# Side-chain replacements in a minibinder against a dihydroneopterin aldolase/epimerase domain

The target is a dihydroneopterin aldolase/epimerase domain-containing protein from an unclassified Helicobacter.

Target sequence: MQSLTLIIENFELEAIIGILDFERKIPQKILLEGVFTYDYHDKDFIDYIRVKNLIKELLETKQYGLIEEALLDIIKHLKQNFNPITSISLTLKKPQITNDCIVGVKVNKTF

Starting binder sequence: MSEREREIRAALREFAEFVAENVGFPQPPADEGDVAELVRVYISAGEHFLARNRLDPEARRRMRRMLRRLKRIQREL

Computed backbone of the complex, before any changes:
Amino acid sequence: MQSLTLIIENFELEAIIGILDFERKIPQKILLEGVFTYDYHDKDFIDYIRVKNLIKELLETKQYGLIEEALLDIIKHLKQNFNPITSISLTLKKPQITNDCIVGVKVNKTF
Amino acid sequence: MSEREREIRAALREFAEFVAENVGFPQPPADEGDVAELVRVYISAGEHFLARNRLDPEARRRMRRMLRRLKRIQREL
């Protein structure tokens, strides 16, 4: 059994996210990156297309408020759908909300 | 659409164009949806960007002027 890591970088989406009045009304650009560690043996791998699609579906339908809430819910769904995952590092950034920095939240979870 | 609503949507379009050019955060389309809701949303965005973004003095002055106009419109709705 090998512990391998799936890497997703620069994953751009548009989503309703945030607690400010104007954030509730129009999708904003968000930037995701994630590192997904899993148990690998034989051809038992994690399909990155399925990972991206699950993240996309959740963000497009749930209209999360806090980034923290989004990350925790996404991680829960990822573990439920990809049992070999042993840890997740997931970052969500809002690059358009300010013009002098990029703000975001990162979660690290081990199962 | 009434003449009053046309005037309000023109103010919303001016604001949306300014935000697109100077801030880069998306806004709901000025020509779609409920006018009172759009005015509220645009004011919220303008107050945030005026407080939280770097704008040169001319852009900041123009944003304040447009915000005063939108707030006047809101009171009249």

All structures and binding outcomes described here come from computation, and none has been measured.

## P26D+S44D+N53V

In the starting binder, which serves as the first template, loop residues Pro26 and Asn53 lie against target Ile26 and Asn99, while Ser44 on helix 2 grazes target Asp21 and Phe22. P26D+S44D+N53V is predicted to be detrimental to binding relative to the template. No reliable complex emerges. Asp44 may repel target Asp21, although the replacements cannot be judged separately.

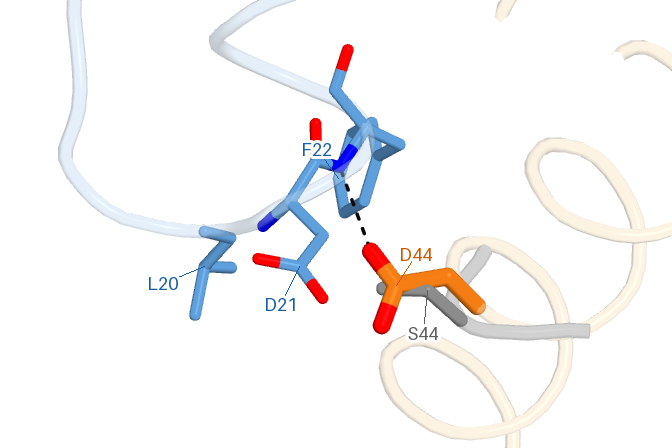
S44D beside target Leu20, Asp21 and Phe22, with the old side chain gray, the new one orange and target residues blue. Here and below, any dashes link polar atoms that lie close in one sampled model; a bond that most other predictions lack is treated as absent in the text.

## F49Y

Binder Phe49, on helix 2, rests on target Phe22. Its replacement by tyrosine tends to worsen modelled binding. The binder cannot be placed with confidence, perhaps because the added hydroxyl suits this nonpolar contact poorly.

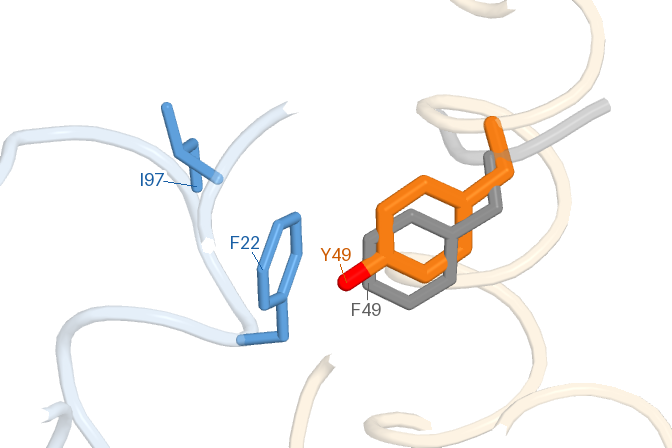
F49Y with target Phe22 and Ile97.

## R54Q

Binder loop residue Arg54 hydrogen-bonds through its backbone to target Asn99. With R54Q in place, the target is predicted to be engaged about as well as by the template, which is retained. Gln54 keeps the backbone bond, which needs no particular side chain, and adds packing and a hydrogen bond with target Asp100 to no evident benefit.

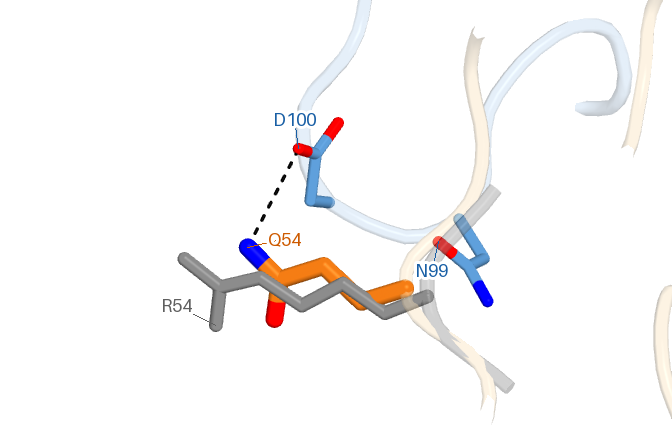
R54Q with target Asn99 and Asp100.

## H48F+N53A

His48, on binder helix 2, contacts target Leu20, Phe22 and Ile97 and hydrogen-bonds to the Ile97 backbone, while binder Asn53 meets target Asn99. H48F+N53A favors binding in the model, and this design becomes the template.

Phe48 keeps the packing without the hydrogen bond, and Ala53 only brushes Asn99. Elsewhere, binder Phe49 reaches target Ile97, binder Arg54 meets target Asp100, and the backbone of binder Asn22 bonds to target Asn99. A phenyl ring plausibly suits the hydrophobic patch better than a polar imidazole, but either replacement could carry the gain.

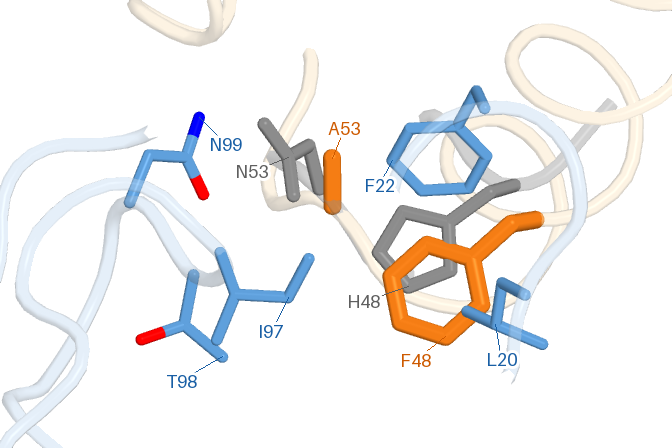
H48F+N53A with target Leu20, Phe22, Ile97, Thr98 and Asn99.

## S44F+A45I+F48W

Along binder helix 2, Ser44 skims target Asp21 and Phe22, Ala45 contacts Phe22, and Phe48 covers Leu20, Phe22 and Ile97. Per the model, S44F+A45I+F48W probably lowers affinity greatly. No dependable pose remains, and enlarging these neighbors together may overcrowd the helix face.

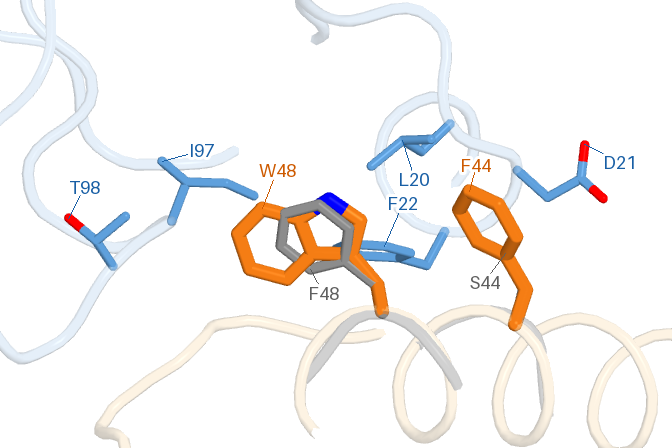
S44F and F48W laid onto the template's pose, with target Leu20, Asp21, Phe22, Ile97 and Thr98.

## E37D+A45L+R54K

Binder Glu37, on helix 2, forms a salt bridge with target Lys25, while Ala45 touches target Phe22 and Arg54 meets target Asn99 and Asp100. E37D+A45L+R54K is likely neutral for predicted binding, and the template is unchanged.

The shorter Asp37 loses Lys25, whereas Leu45 and Lys54 preserve their predecessors' contacts. Binder Phe25 and Pro26 gain target Ile26 and Gln96, respectively, and binder Asn22 loses its bond to target Asn99. The salt bridge appears dispensable, unless the gains mask its loss.

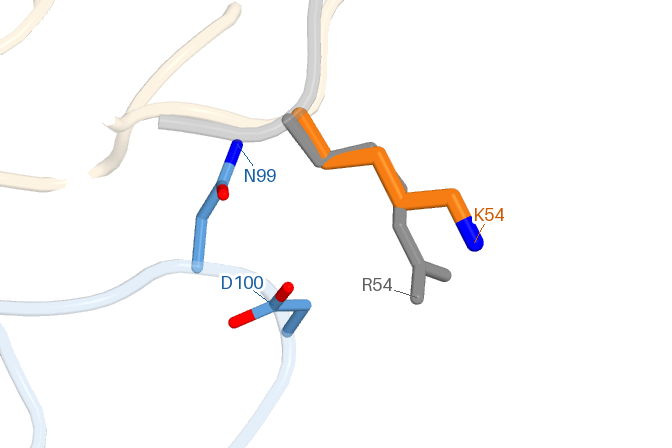
R54K with target Asn99 and Asp100.

## F25H+F48D

Binder loop residue Phe25 nestles among target Phe22, Gln28, Gln96 and Ile97, and binder Phe48 covers target Leu20, Phe22 and Ile97. F25H+F48D tends to worsen computed binding severely. The model finds no convincing arrangement. Both sites become more polar, and burying a carboxylate against hydrophobic residues is presumably costly.

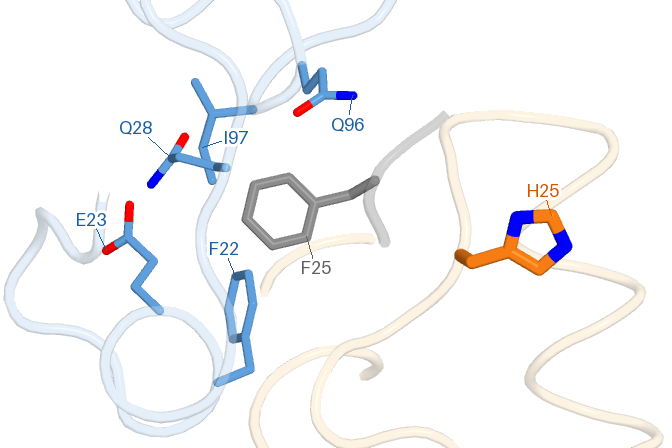
F25H laid onto the template's pose, with target Phe22, Glu23, Gln28, Gln96 and Ile97.

## V23Y+F25K+A53E

Val23, on binder helix 1, lightly contacts target Gln96 and Asn99. Binder Ala53 also brushes Asn99, and Phe25 sits among target Phe22, Gln28, Gln96 and Ile97. With V23Y+F25K+A53E in place, the target is predicted to be engaged far worse than by the template.

The binder shifts, with Tyr23 lying against target Ile26, Gln28 and Gln96 and bonding to the Gln96 backbone. Binder Lys25 merely grazes target Pro27, and Glu53 skims target Gln96 and Asn99. The new contacts apparently fail to make up for the lost Phe25 packing.

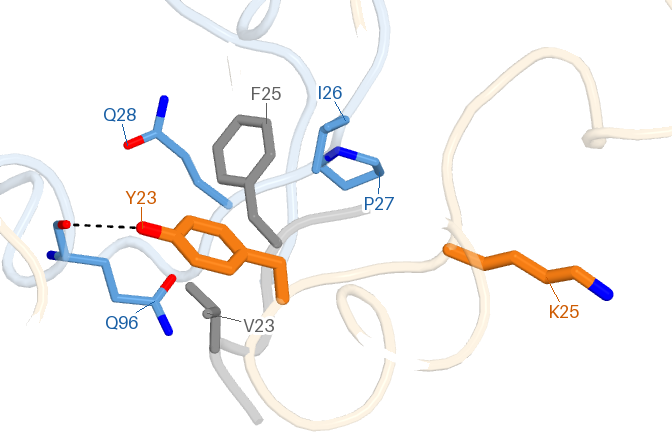
F25K and V23Y with target Ile26, Pro27, Gln28 and Gln96, the old binder laid onto the new pose.

## V41L

Val41, on binder helix 2, contacts target Phe22 and Lys25. V41L favors predicted binding and is carried into the template. Leu41 lies against Lys25, though not Phe22 in this structure, and binder Arg40 is no longer close to the like charge of Lys25. Reduced repulsion may contribute, as may leucine's greater helix propensity.

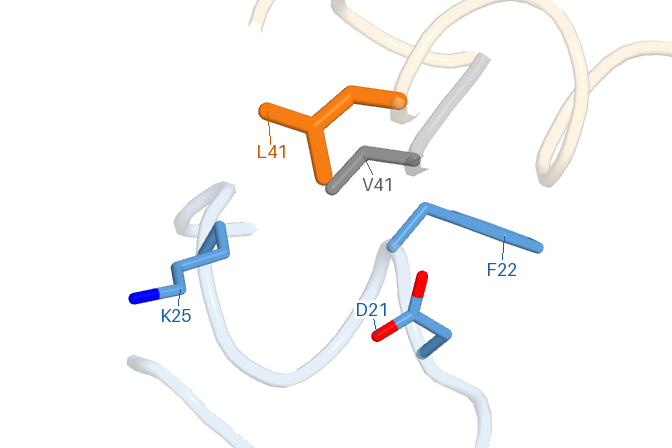
V41L with target Asp21, Phe22 and Lys25.

## N22F+F25Q+P28W

The backbone of binder Asn22 bonds to target Asn99, Phe25 contacts target Phe22, Gln28, Gln96 and Ile97, and binder loop residue Pro28 rests on target Ile26. Per the model, N22F+F25Q+P28W probably reduces affinity sharply. No trustworthy complex forms. Loss of the Phe25 ring is again a candidate cause, though the bulky newcomers could also interfere.

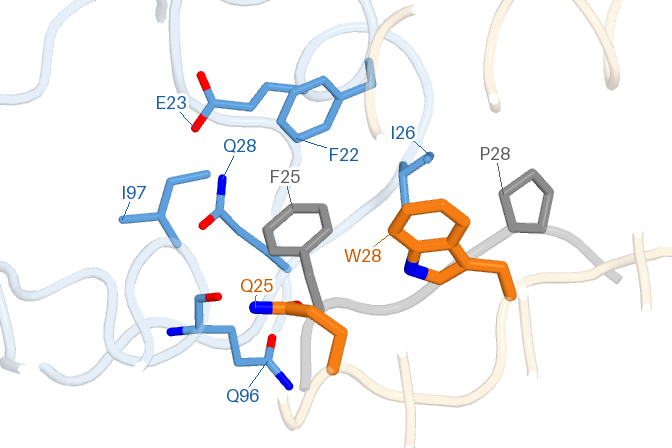
F25Q and P28W laid onto the template's pose, with target Phe22, Glu23, Ile26, Gln28, Gln96 and Ile97.

## P26S+Q27M+R69E

In the binder loop, Pro26 contacts target Ile26 and Gln96, and Gln27 grazes Ile26. Arg69, on helix 3, has no persistent partner on the target. P26S+Q27M+R69E is expected to be beneficial for binding and becomes the template.

Ser26 and the backbone of binder Gly24 now hydrogen-bond to target Gln96, and binder Ser44 bonds to target Asp21. Met27 remains peripheral and Glu69 uninvolved, while binder Phe25 loses target Ile97 and Phe49 loses target Phe22. Freeing the loop from proline may allow the Gln96 bonds, although P26S is not tested alone.

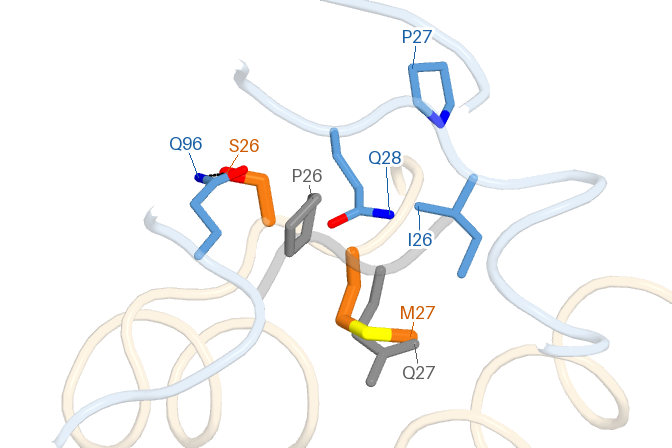
P26S and Q27M with target Ile26, Pro27, Gln28 and Gln96.

## P28L

Binder Pro28 leans on target Ile26. Leucine in its place tends to improve modelled binding and joins the template. Leu28 has the same partner, so the contacts do not explain the gain, though a longer aliphatic side chain may cover Ile26 more fully.

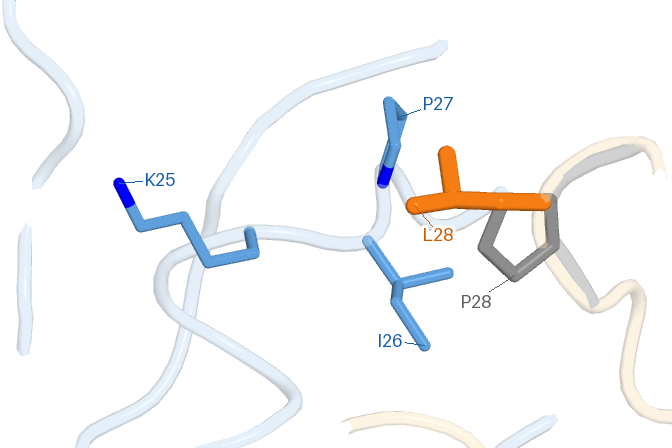
P28L with target Lys25, Ile26 and Pro27.

## F25L+S44D

Binder Phe25 now contacts target Phe22, Ile26, Gln28 and Gln96, and Ser44 hydrogen-bonds to target Asp21. With F25L+S44D in place, the model engages the target far worse than with the template. No credible pose is found. Leucine may underfill the ring's site, and Asp44 would again face a like charge, so either could be responsible.

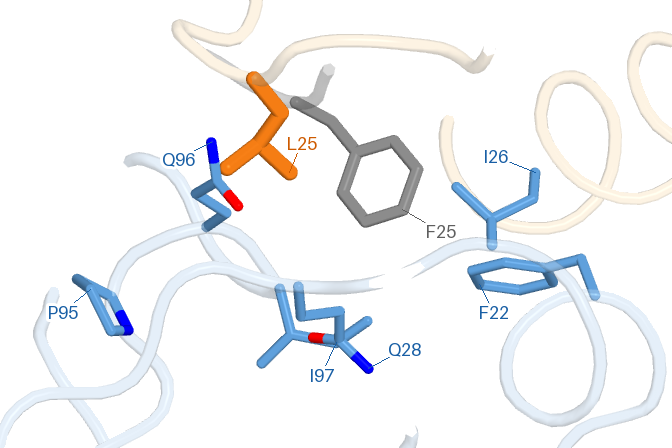
F25L laid onto the template's pose, with target Phe22, Ile26, Gln28, Pro95, Gln96 and Ile97.

## S44R

Binder Ser44 makes a hydrogen bond to target Asp21. S44R disfavors predicted binding and is not retained. Arg44 lies against Asp21 and forms a salt bridge with it, so the contacts alone do not account for the decline. The site may prefer a small neutral residue, and binder Arg40 already pairs with Asp21.

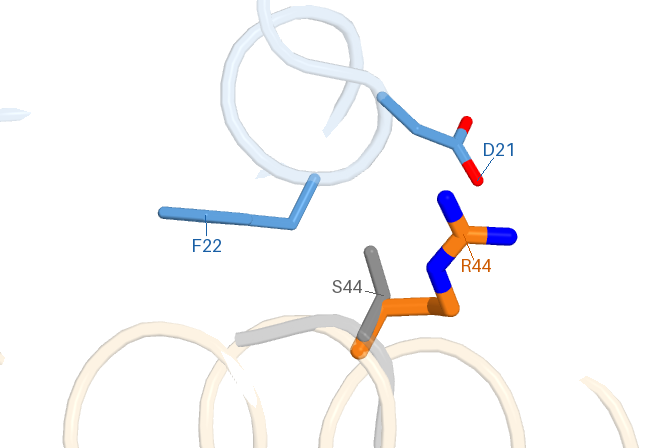
S44R with target Asp21 and Phe22.

## R62E

Arg62, on binder helix 3, makes no lasting contact with the target. Per the model, R62E probably leaves affinity much the same, and the template stands. Glu62 is equally detached, which likely explains why the charge reversal matters little.

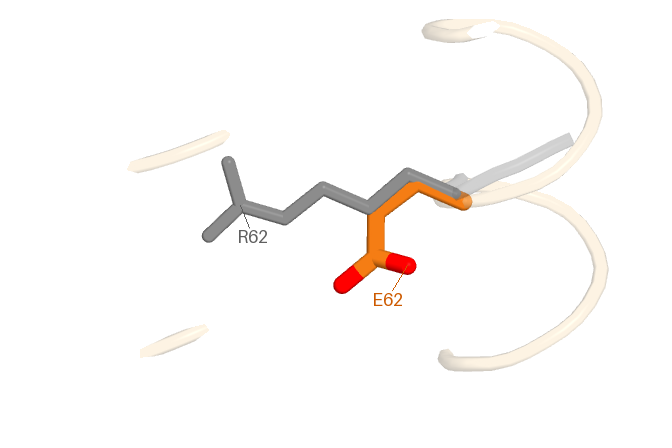
R62E, with no target residue near enough to be drawn.

## E37Q+F49L

Binder Glu37 by now only skims target Lys25, while Phe49 contacts target Phe22 and Ile97. E37Q+F49L is predicted to be strongly detrimental relative to the template. The binder's placement becomes uncertain. Because Glu37 contributes little contact and F49Y alone was unfavorable, loss of Phe49 is the likelier cause.

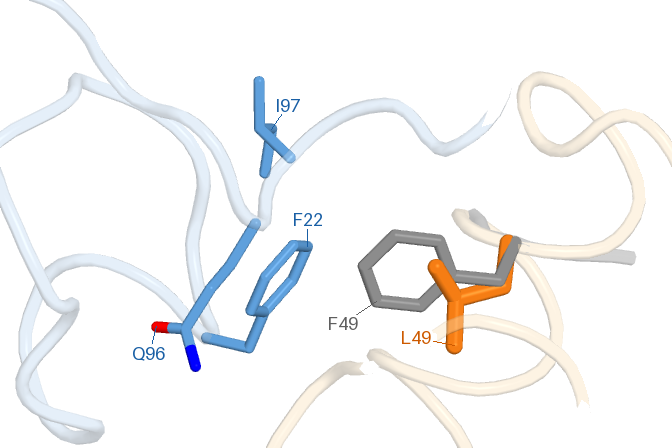
F49L laid onto the template's pose, with target Phe22, Gln96 and Ile97.

## The final design and the target's preferences

The best design carries P26S+Q27M+P28L+V41L+H48F+N53A+R69E. It has a confidently modelled interface and is predicted to bind far better than the starting binder.

Final binder sequence: MSEREREIRAALREFAEFVAENVGFSMLPADEGDVAELVRLYISAGEFFLARARLDPEARRRMRRMLRELKRIQREL

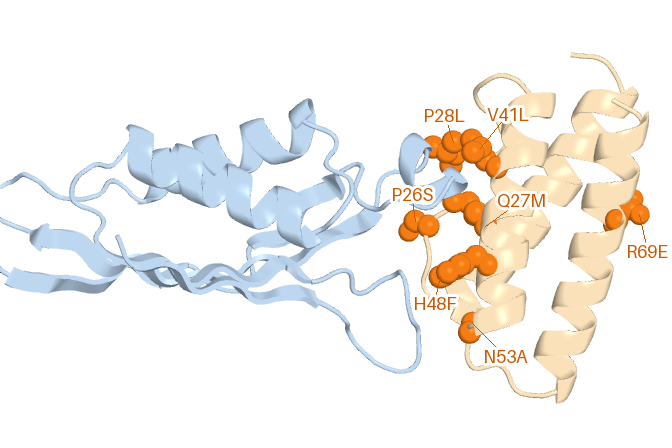
The final complex, with the target pale blue, the binder pale orange and side chains that differ from the start as orange spheres.

The predictions favor a hydrophobic core around target Phe22, which binder Phe25, Leu41, Ala45, Phe48 and Phe49 all contact in the final structure. Phe48 also covers target Leu20 and, with Phe49, Ile97. Phenylalanine is preferred at binder positions 25, 48 and 49, although only position 49 is probed alone. Leucine is favored at binder positions 28 and 41, against target Ile26 and Lys25.

Around this core, the model favors serines at binder positions 26 and 44, bonding to target Gln96 and Asp21, alongside the salt bridge from Arg40 to Asp21. Backbone bonds from binder Gly24 to target Gln96, and from Asn22 and Arg54 to target Asn99, complete the rim. Binder positions 54 and 62 appear tolerant of change. The predictions argue against replacing the core phenylalanines, placing a charged residue at position 44, or enlarging positions 44, 45 and 48 together.